# Mutating a nanobody against a Chlorovirus NFACT RNA-binding domain-containing protein

Target sequence: MNMKFFEHNGFSVVAGTNARENDVLTMSSRTGDLWFHASGVPGSHVIVKSAANVDTDTVKFAAGIAAKMSKAPAGAVSVDYTDVSNVEKRKFSKAGEVFLLEFQTVYCRK

Starting nanobody (VHH): QVQLQESGGGLVQAGGSLRLSCAASGSTISGRLSGWYRQAPGKQREFVAISYNSITLAAGSVKGRFTISRDNAKNTVYLQMNSLEPEDTAVYYCNVVVDLKQYWGQGTQVTVSA

The site on this Chlorovirus protein combines an N-terminal stretch (Asn2 to Glu7) and nearby Ser12, a helical face from Arg20 to Ser28, and loop residues Arg30 and Lys49. The nanobody's CDR2 lies along the N-terminal stretch, CDR1 and CDR3 meet the helical face, and the framework reaches Glu7, Arg30 and Lys49. Numbering is sequential along each chain, not an antibody scheme.

All structures and binding effects here are computed, and none has been measured. Each candidate is made from the running best and compared with it, and mutations are always in the nanobody.

## 1. Val97 to Trp and Leu100 to His

Val97 to Trp with Leu100 to His, both in CDR3, scores far below the starting design. Val97 rests on the target's Ser28, and Leu100 on Asp23, Val24 and Met27. The candidate has no reliable pose, so its contacts are unknown. Tryptophan may crowd the helix, or histidine may be too polar for it.

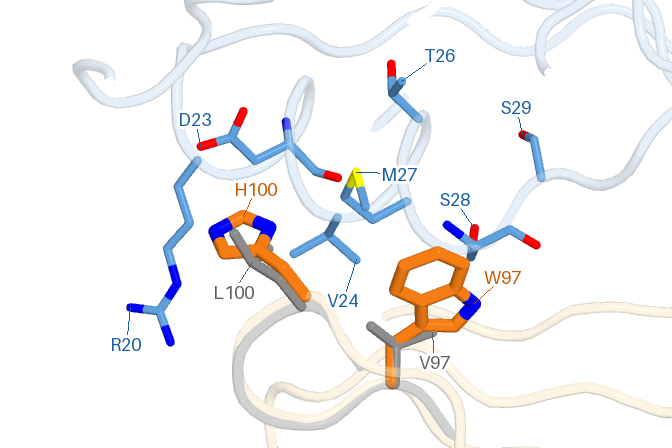
Val97 to Trp and Leu100 to His, overlaid on the earlier pose near Asp23, Val24, Met27 and Ser28, with old side chains gray, new ones orange and target residues blue. Only one of the repeated predictions is pictured each time, with dashes for its possible hydrogen bonds; a bond that most other predictions lack is treated as absent in the text.

## 2. Asn53 to Leu and Leu57 to Val

Pairing Asn53 to Leu with Leu57 to Val in CDR2 gives a predicted loss. Leucine's side chain cannot replace Asn53's hydrogen bond to the target's Asn2. The shorter Val57 stays on the target's Phe5 but no longer reaches Ser12. Either could contribute.

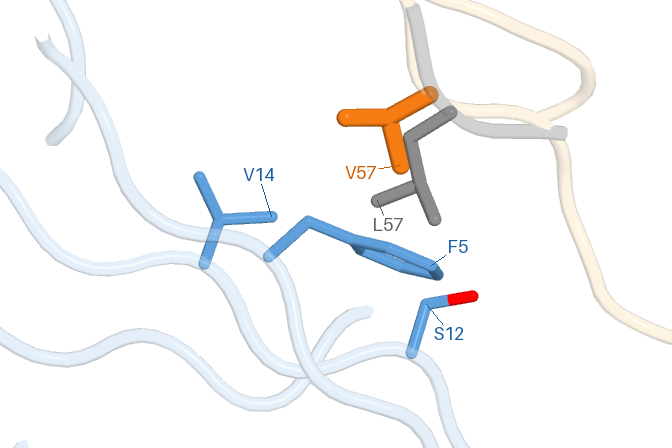
Leu57 to Val, with target Phe5, Ser12 and Val14.

## 3. Asn53 to Leu and Ala58 to Asp

With Asn53 to Leu and Ala58 to Asp, predicted binding is much weaker. Ala58 only grazes the target's Ser12, and the new complex cannot be placed reliably. Leu53 still allowed a pose in candidate 2, which casts suspicion on the added charge at 58 without isolating it.

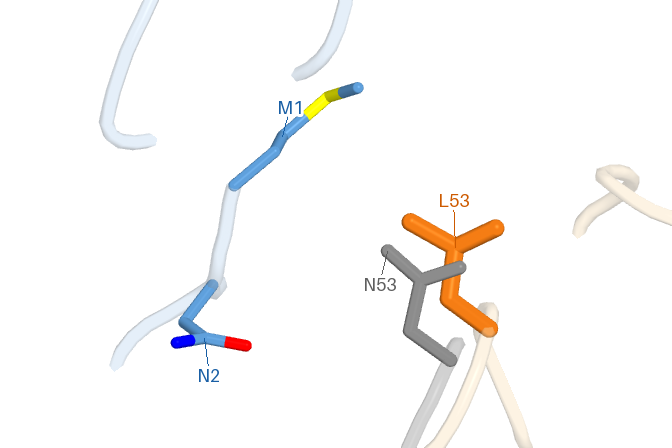
Asn53 to Leu, with target Met1 and Asn2.

## 4. Ile55 to Lys

Ile55 to Lys in CDR2 is computed to be favorable. Lysine keeps isoleucine's contacts with the target's Asn2 and Phe5 and adds a hydrogen bond to the Met3 backbone. The nanobody's Tyr52 also gains contact with Asn2. Lysine plausibly suits this spot because its carbon chain can lie against a ring while its tip stays available for polar partners. This becomes the running best.

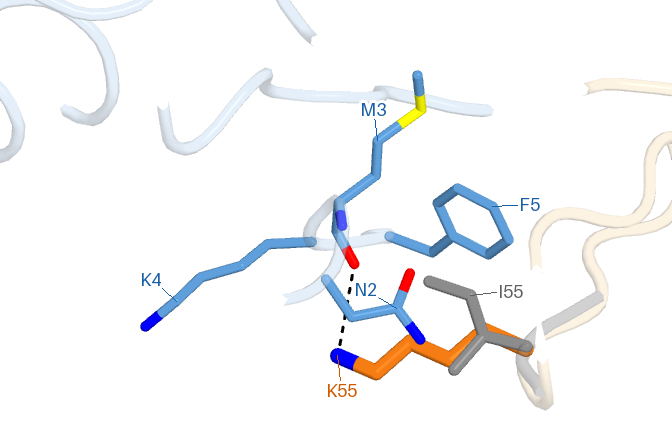
Ile55 to Lys, with target Asn2, Met3, Lys4 and Phe5.

## 5. Thr56 to Ser and Gln102 to Leu

Thr56 to Ser in CDR2 plus Gln102 to Leu in CDR3 scores above the running best. Position 56 just brushes the target's Phe5 either way. Leu102 stays against Ser28 but gives up glutamine's hydrogen bonds to the target backbone.

Elsewhere, the nanobody's Leu33 gains contact with Met3 and its Tyr37 hydrogen-bonds to Lys49, so the binder may be seated better. Neither mutation can be credited alone, and both carry forward.

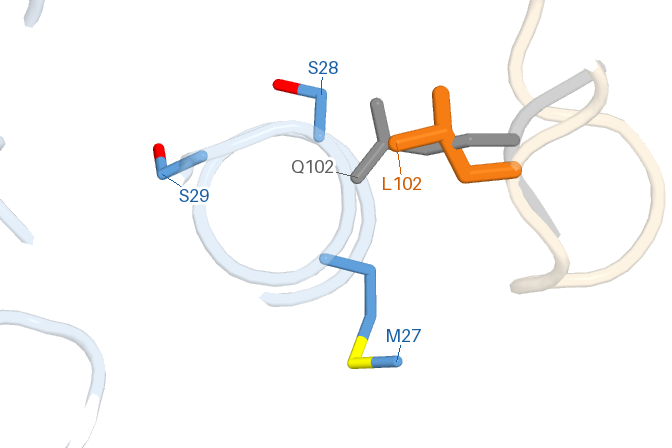
Gln102 to Leu, with target Met27, Ser28 and Ser29.

## 6. Leu33 to Ser and Asn53 to His

A large predicted loss follows Leu33 to Ser in CDR1 with Asn53 to His. Leu33 sits against the target's Met3 and Val24, whereas serine hardly reaches the surface. The nanobody's Val97 and Leu100 lose Val24 too. His53 makes only a glancing contact where asparagine now has no steady partner, so lost hydrophobic packing is the likelier cause.

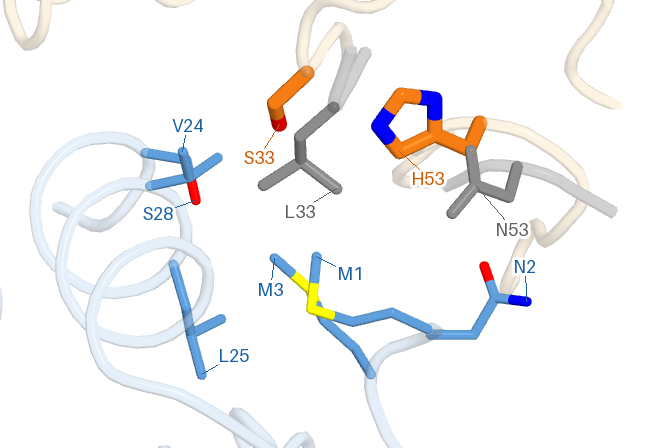
Leu33 to Ser and Asn53 to His, with target Asn2, Met3, Val24 and Ser28.

## 7. Leu33 to Ser and Ala59 to Ser

Leu33 to Ser, now with Ala59 to Ser in CDR2, scores far below the running best. Position 59 remains at the fringe of the target's Ser12, while Ser33 again gives up the packing on Met3 and Val24. The same result with a different partner mutation suggests that position 33 needs nonpolar bulk.

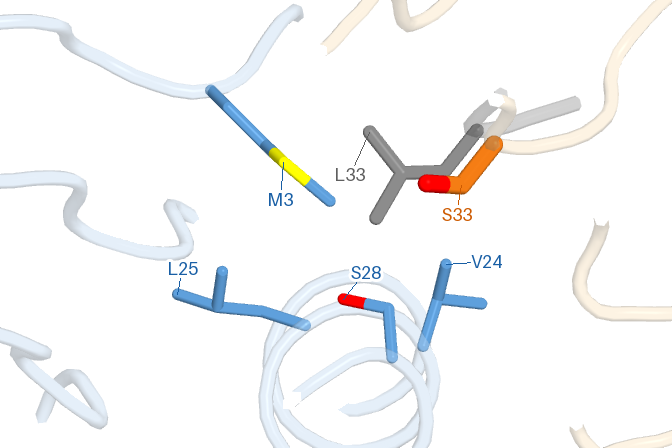
Leu33 to Ser, with target Met3, Val24, Leu25 and Ser28.

## 8. Leu33 to Ile and Leu57 to Val

Predicted binding is essentially unchanged by Leu33 to Ile with Leu57 to Val. Isoleucine keeps the target's Met3 and Val24 and adds Leu25 and Ser28. Val57 this time retains Phe5 and Ser12 and reaches Glu7, while the nanobody's Leu102 leaves Ser28. The broader contact brings no net gain, and candidate 5 remains the running best.

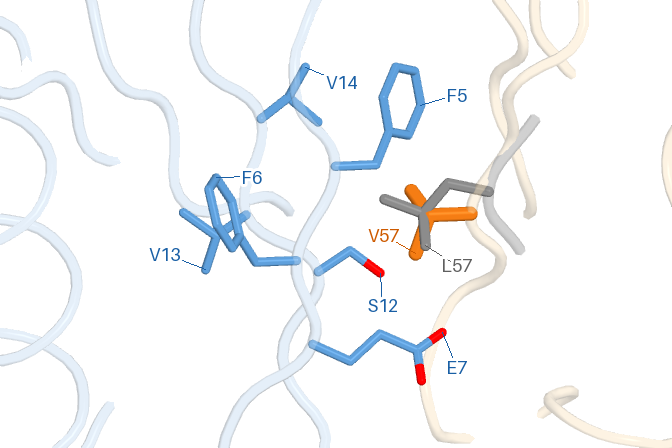
Leu57 to Val, with target Phe5, Glu7 and Ser12.

## 9. Leu33 to Lys and Asn53 to Gln

Combining Leu33 to Lys and Asn53 to Gln is computed to be strongly unfavorable. No dependable pose emerges. Asn53 has no steady contact to lose, but Lys33 would bring a charge to the target's Met3 and Val24. That fits a nonpolar preference at 33, although the pair does not prove it.

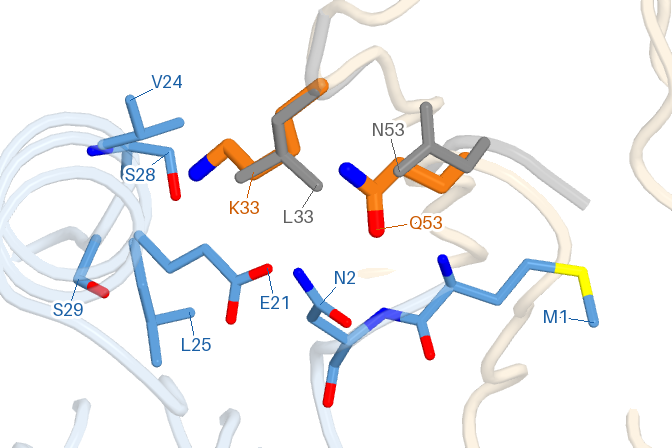
Leu33 to Lys and Asn53 to Gln, overlaid on the earlier pose near target Asn2, Val24, Leu25 and Ser28.

## 10. Ser54 to Ala and Ser56 to Glu

Ser54 to Ala and Ser56 to Glu together score level with the running best and are not kept. Position 54 has no lasting target contact in either form, and Glu56 skims the target's Phe5 as serine does. Both side chains appear peripheral, which would explain why even a new charge is tolerated.

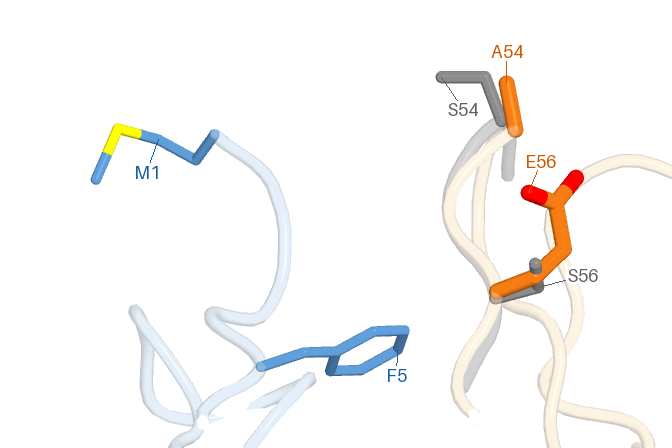
Ser54 to Ala and Ser56 to Glu, with target Met1 and Phe5.

## 11. Asn53 to Arg

Asn53 to Arg leaves predicted binding about where it was. Unlike asparagine, arginine lies against the target's Asn2 and hydrogen-bonds to the Met1 backbone. Bonds to a chain end, which is probably mobile and exposed to water, may be worth little. Asn53 stays.

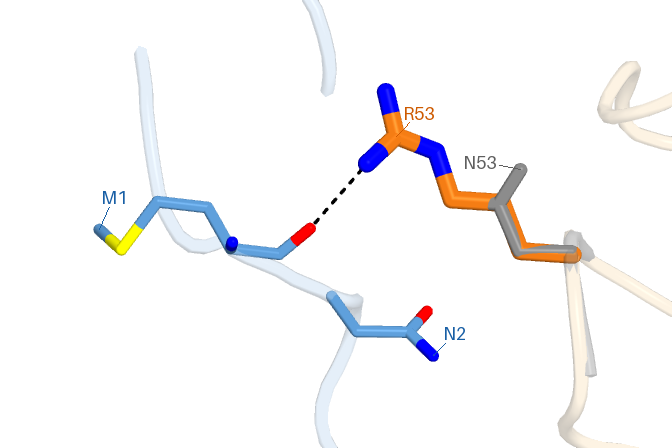
Asn53 to Arg, with target Met1 and Asn2.

## 12. Tyr52 to Gly and Asn53 to Asp

The CDR2 pair Tyr52 to Gly and Asn53 to Asp is computed to be neutral and is not adopted. Glycine gives up the ring's contacts with the target's Met3 and Glu21, and Asp53 scarcely meets Met1. The nanobody's Lys55 also loses its backbone hydrogen bond, though Leu33 gains Leu25. The contacts do not explain why this costs so little.

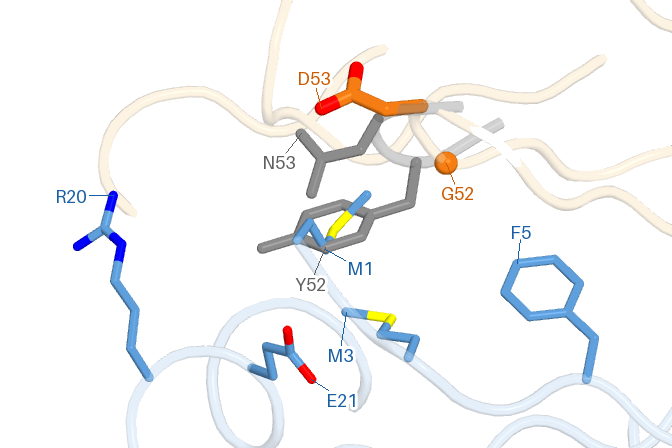
Tyr52 to Gly and Asn53 to Asp, with target Met1, Met3, Phe5 and Glu21.

## 13. Leu33 to Ile and Tyr52 to Asp

Predicted binding is weaker with Leu33 to Ile and Tyr52 to Asp. Ile33 holds the same target residues as leucine. Asp52 leaves Glu21, lies against Met1 and Phe5, and hydrogen-bonds to the Met3 backbone. Since Ile33 and loss of the ring were each tolerated in other pairs, the likely cost is a carboxylate in these greasy surroundings.

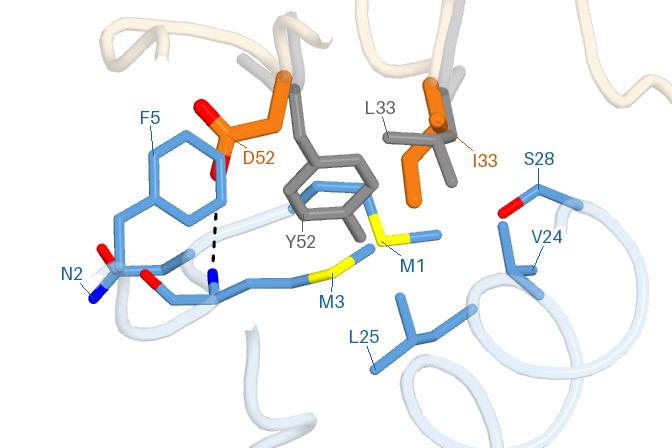
Leu33 to Ile and Tyr52 to Asp, with target Met1, Met3, Phe5 and Val24.

## 14. Leu33 to Ile and Leu57 to Ser

Leu33 to Ile with Leu57 to Ser gives a predicted gain. Ile33 extends leucine's footprint to the target's Leu25 and Ser28. Ser57 keeps Phe5 and turns a packing contact with Ser12 into a hydrogen bond.

Candidate 8 differs only in having valine at 57, so serine makes the difference between them, probably by giving Ser12 a polar partner. Both mutations enter the running best.

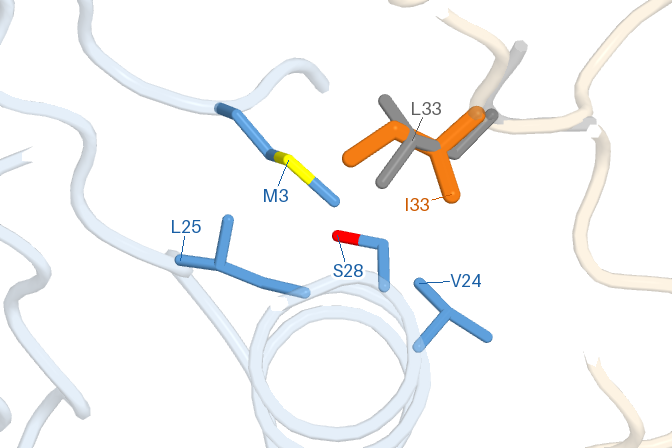
Leu33 to Ile, with target Met3, Val24, Leu25 and Ser28.

## 15. Ile33 to Leu and Lys55 to Glu

There is no clear predicted change from Ile33 to Leu plus Lys55 to Glu. Leu33 still covers the target's Met3, Val24 and Leu25, losing Ser28. Glu55 keeps Phe5 but loses Asn2 and the Met3 hydrogen bond. Unless the mutations offset each other, neither that bond nor a positive charge at 55 is essential here. Ile33 and Lys55 stay.

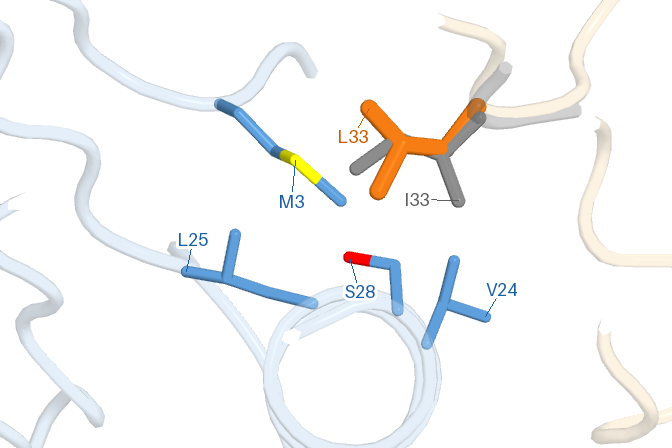
Ile33 to Leu, with target Met3, Val24, Leu25 and Ser28.

## 16. Lys55 to Arg and Leu100 to Ser

Lys55 to Arg with Leu100 to Ser scores below the running best. Arg55 retains only the target's Phe5, and Ser100 trades leucine's contacts with Asp23 and Val24 for Met27. Glu55 shed the same contacts without an evident penalty, so uncovering Val24 is the likelier cause, though it is not isolated.

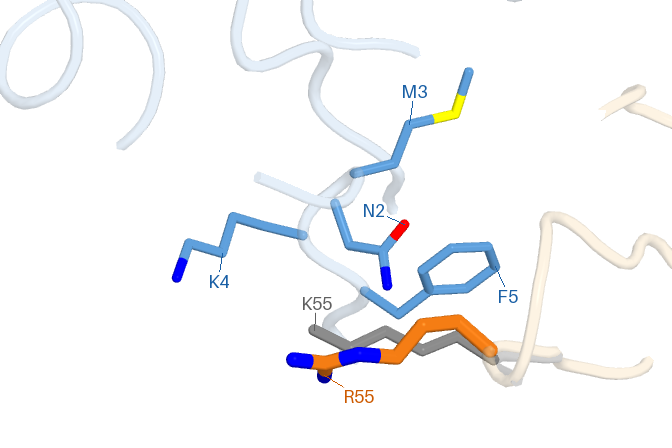
Lys55 to Arg, with target Asn2, Met3, Lys4 and Phe5.

## 17. Ala58 to Ser

Ala58 to Ser scores about the same as the running best and is not kept. Position 58 now hydrogen-bonds to the target's Ser12 through its own backbone, which either residue can do. The extra hydroxyl appears to add nothing.

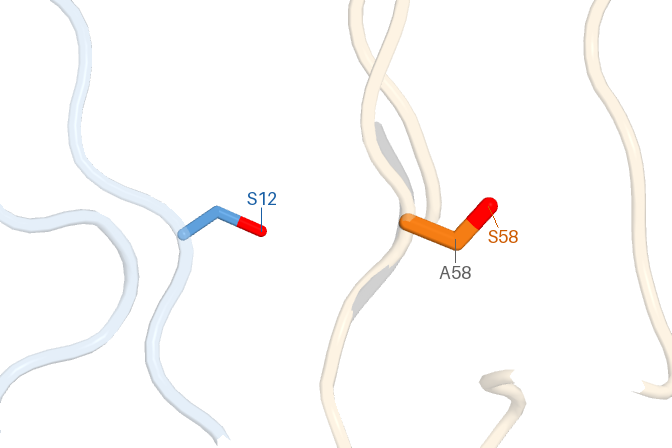
Ala58 to Ser, with target Ser12.

## What this target wants

The best design is candidate 14, carrying Leu33 to Ile, Ile55 to Lys, Thr56 to Ser, Leu57 to Ser and Gln102 to Leu. It scores far above the start, with a confidently modelled interface.

Final sequence: QVQLQESGGGLVQAGGSLRLSCAASGSTISGRISGWYRQAPGKQREFVAISYNSKSSAAGSVKGRFTISRDNAKNTVYLQMNSLEPEDTAVYYCNVVVDLKLYWGQGTQVTVSA

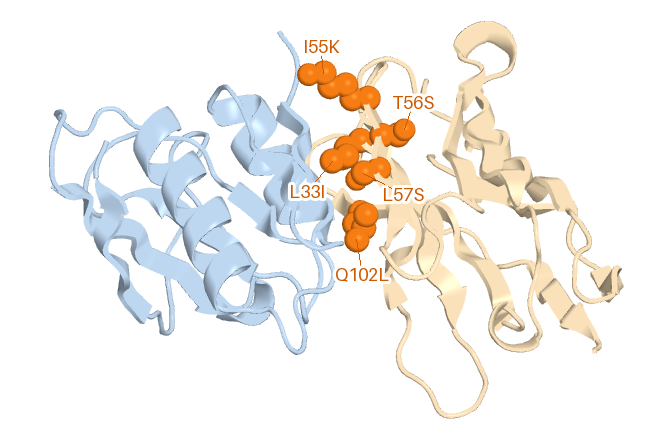
The final complex, with the target pale blue, the nanobody pale orange and the side chains that differ from the start as orange spheres.

The predictions favor aliphatic side chains on the helical face: Ile or Leu at nanobody position 33 against the target's Met3, Val24 and Leu25, supported by Val97 and Leu100. Along the N-terminal strands, they favor a long, polar-tipped residue such as Lys55 over Phe5, and a small hydroxyl at 57 to pair with Ser12. Ser56 and Leu102 are supported only as a pair.

In the model, the framework's Tyr37, Phe47 and Trp104 cover the target's Arg30 and Lys49, and Lys63 forms a salt bridge with Glu7, but none of these was varied. Positions 53, 54 and 56 look comparatively permissive.

The main things to avoid are polar or charged residues at 33 and, on less direct evidence, polar replacements for Leu100, a bulky ring at 97, and aspartate at 52 or 58.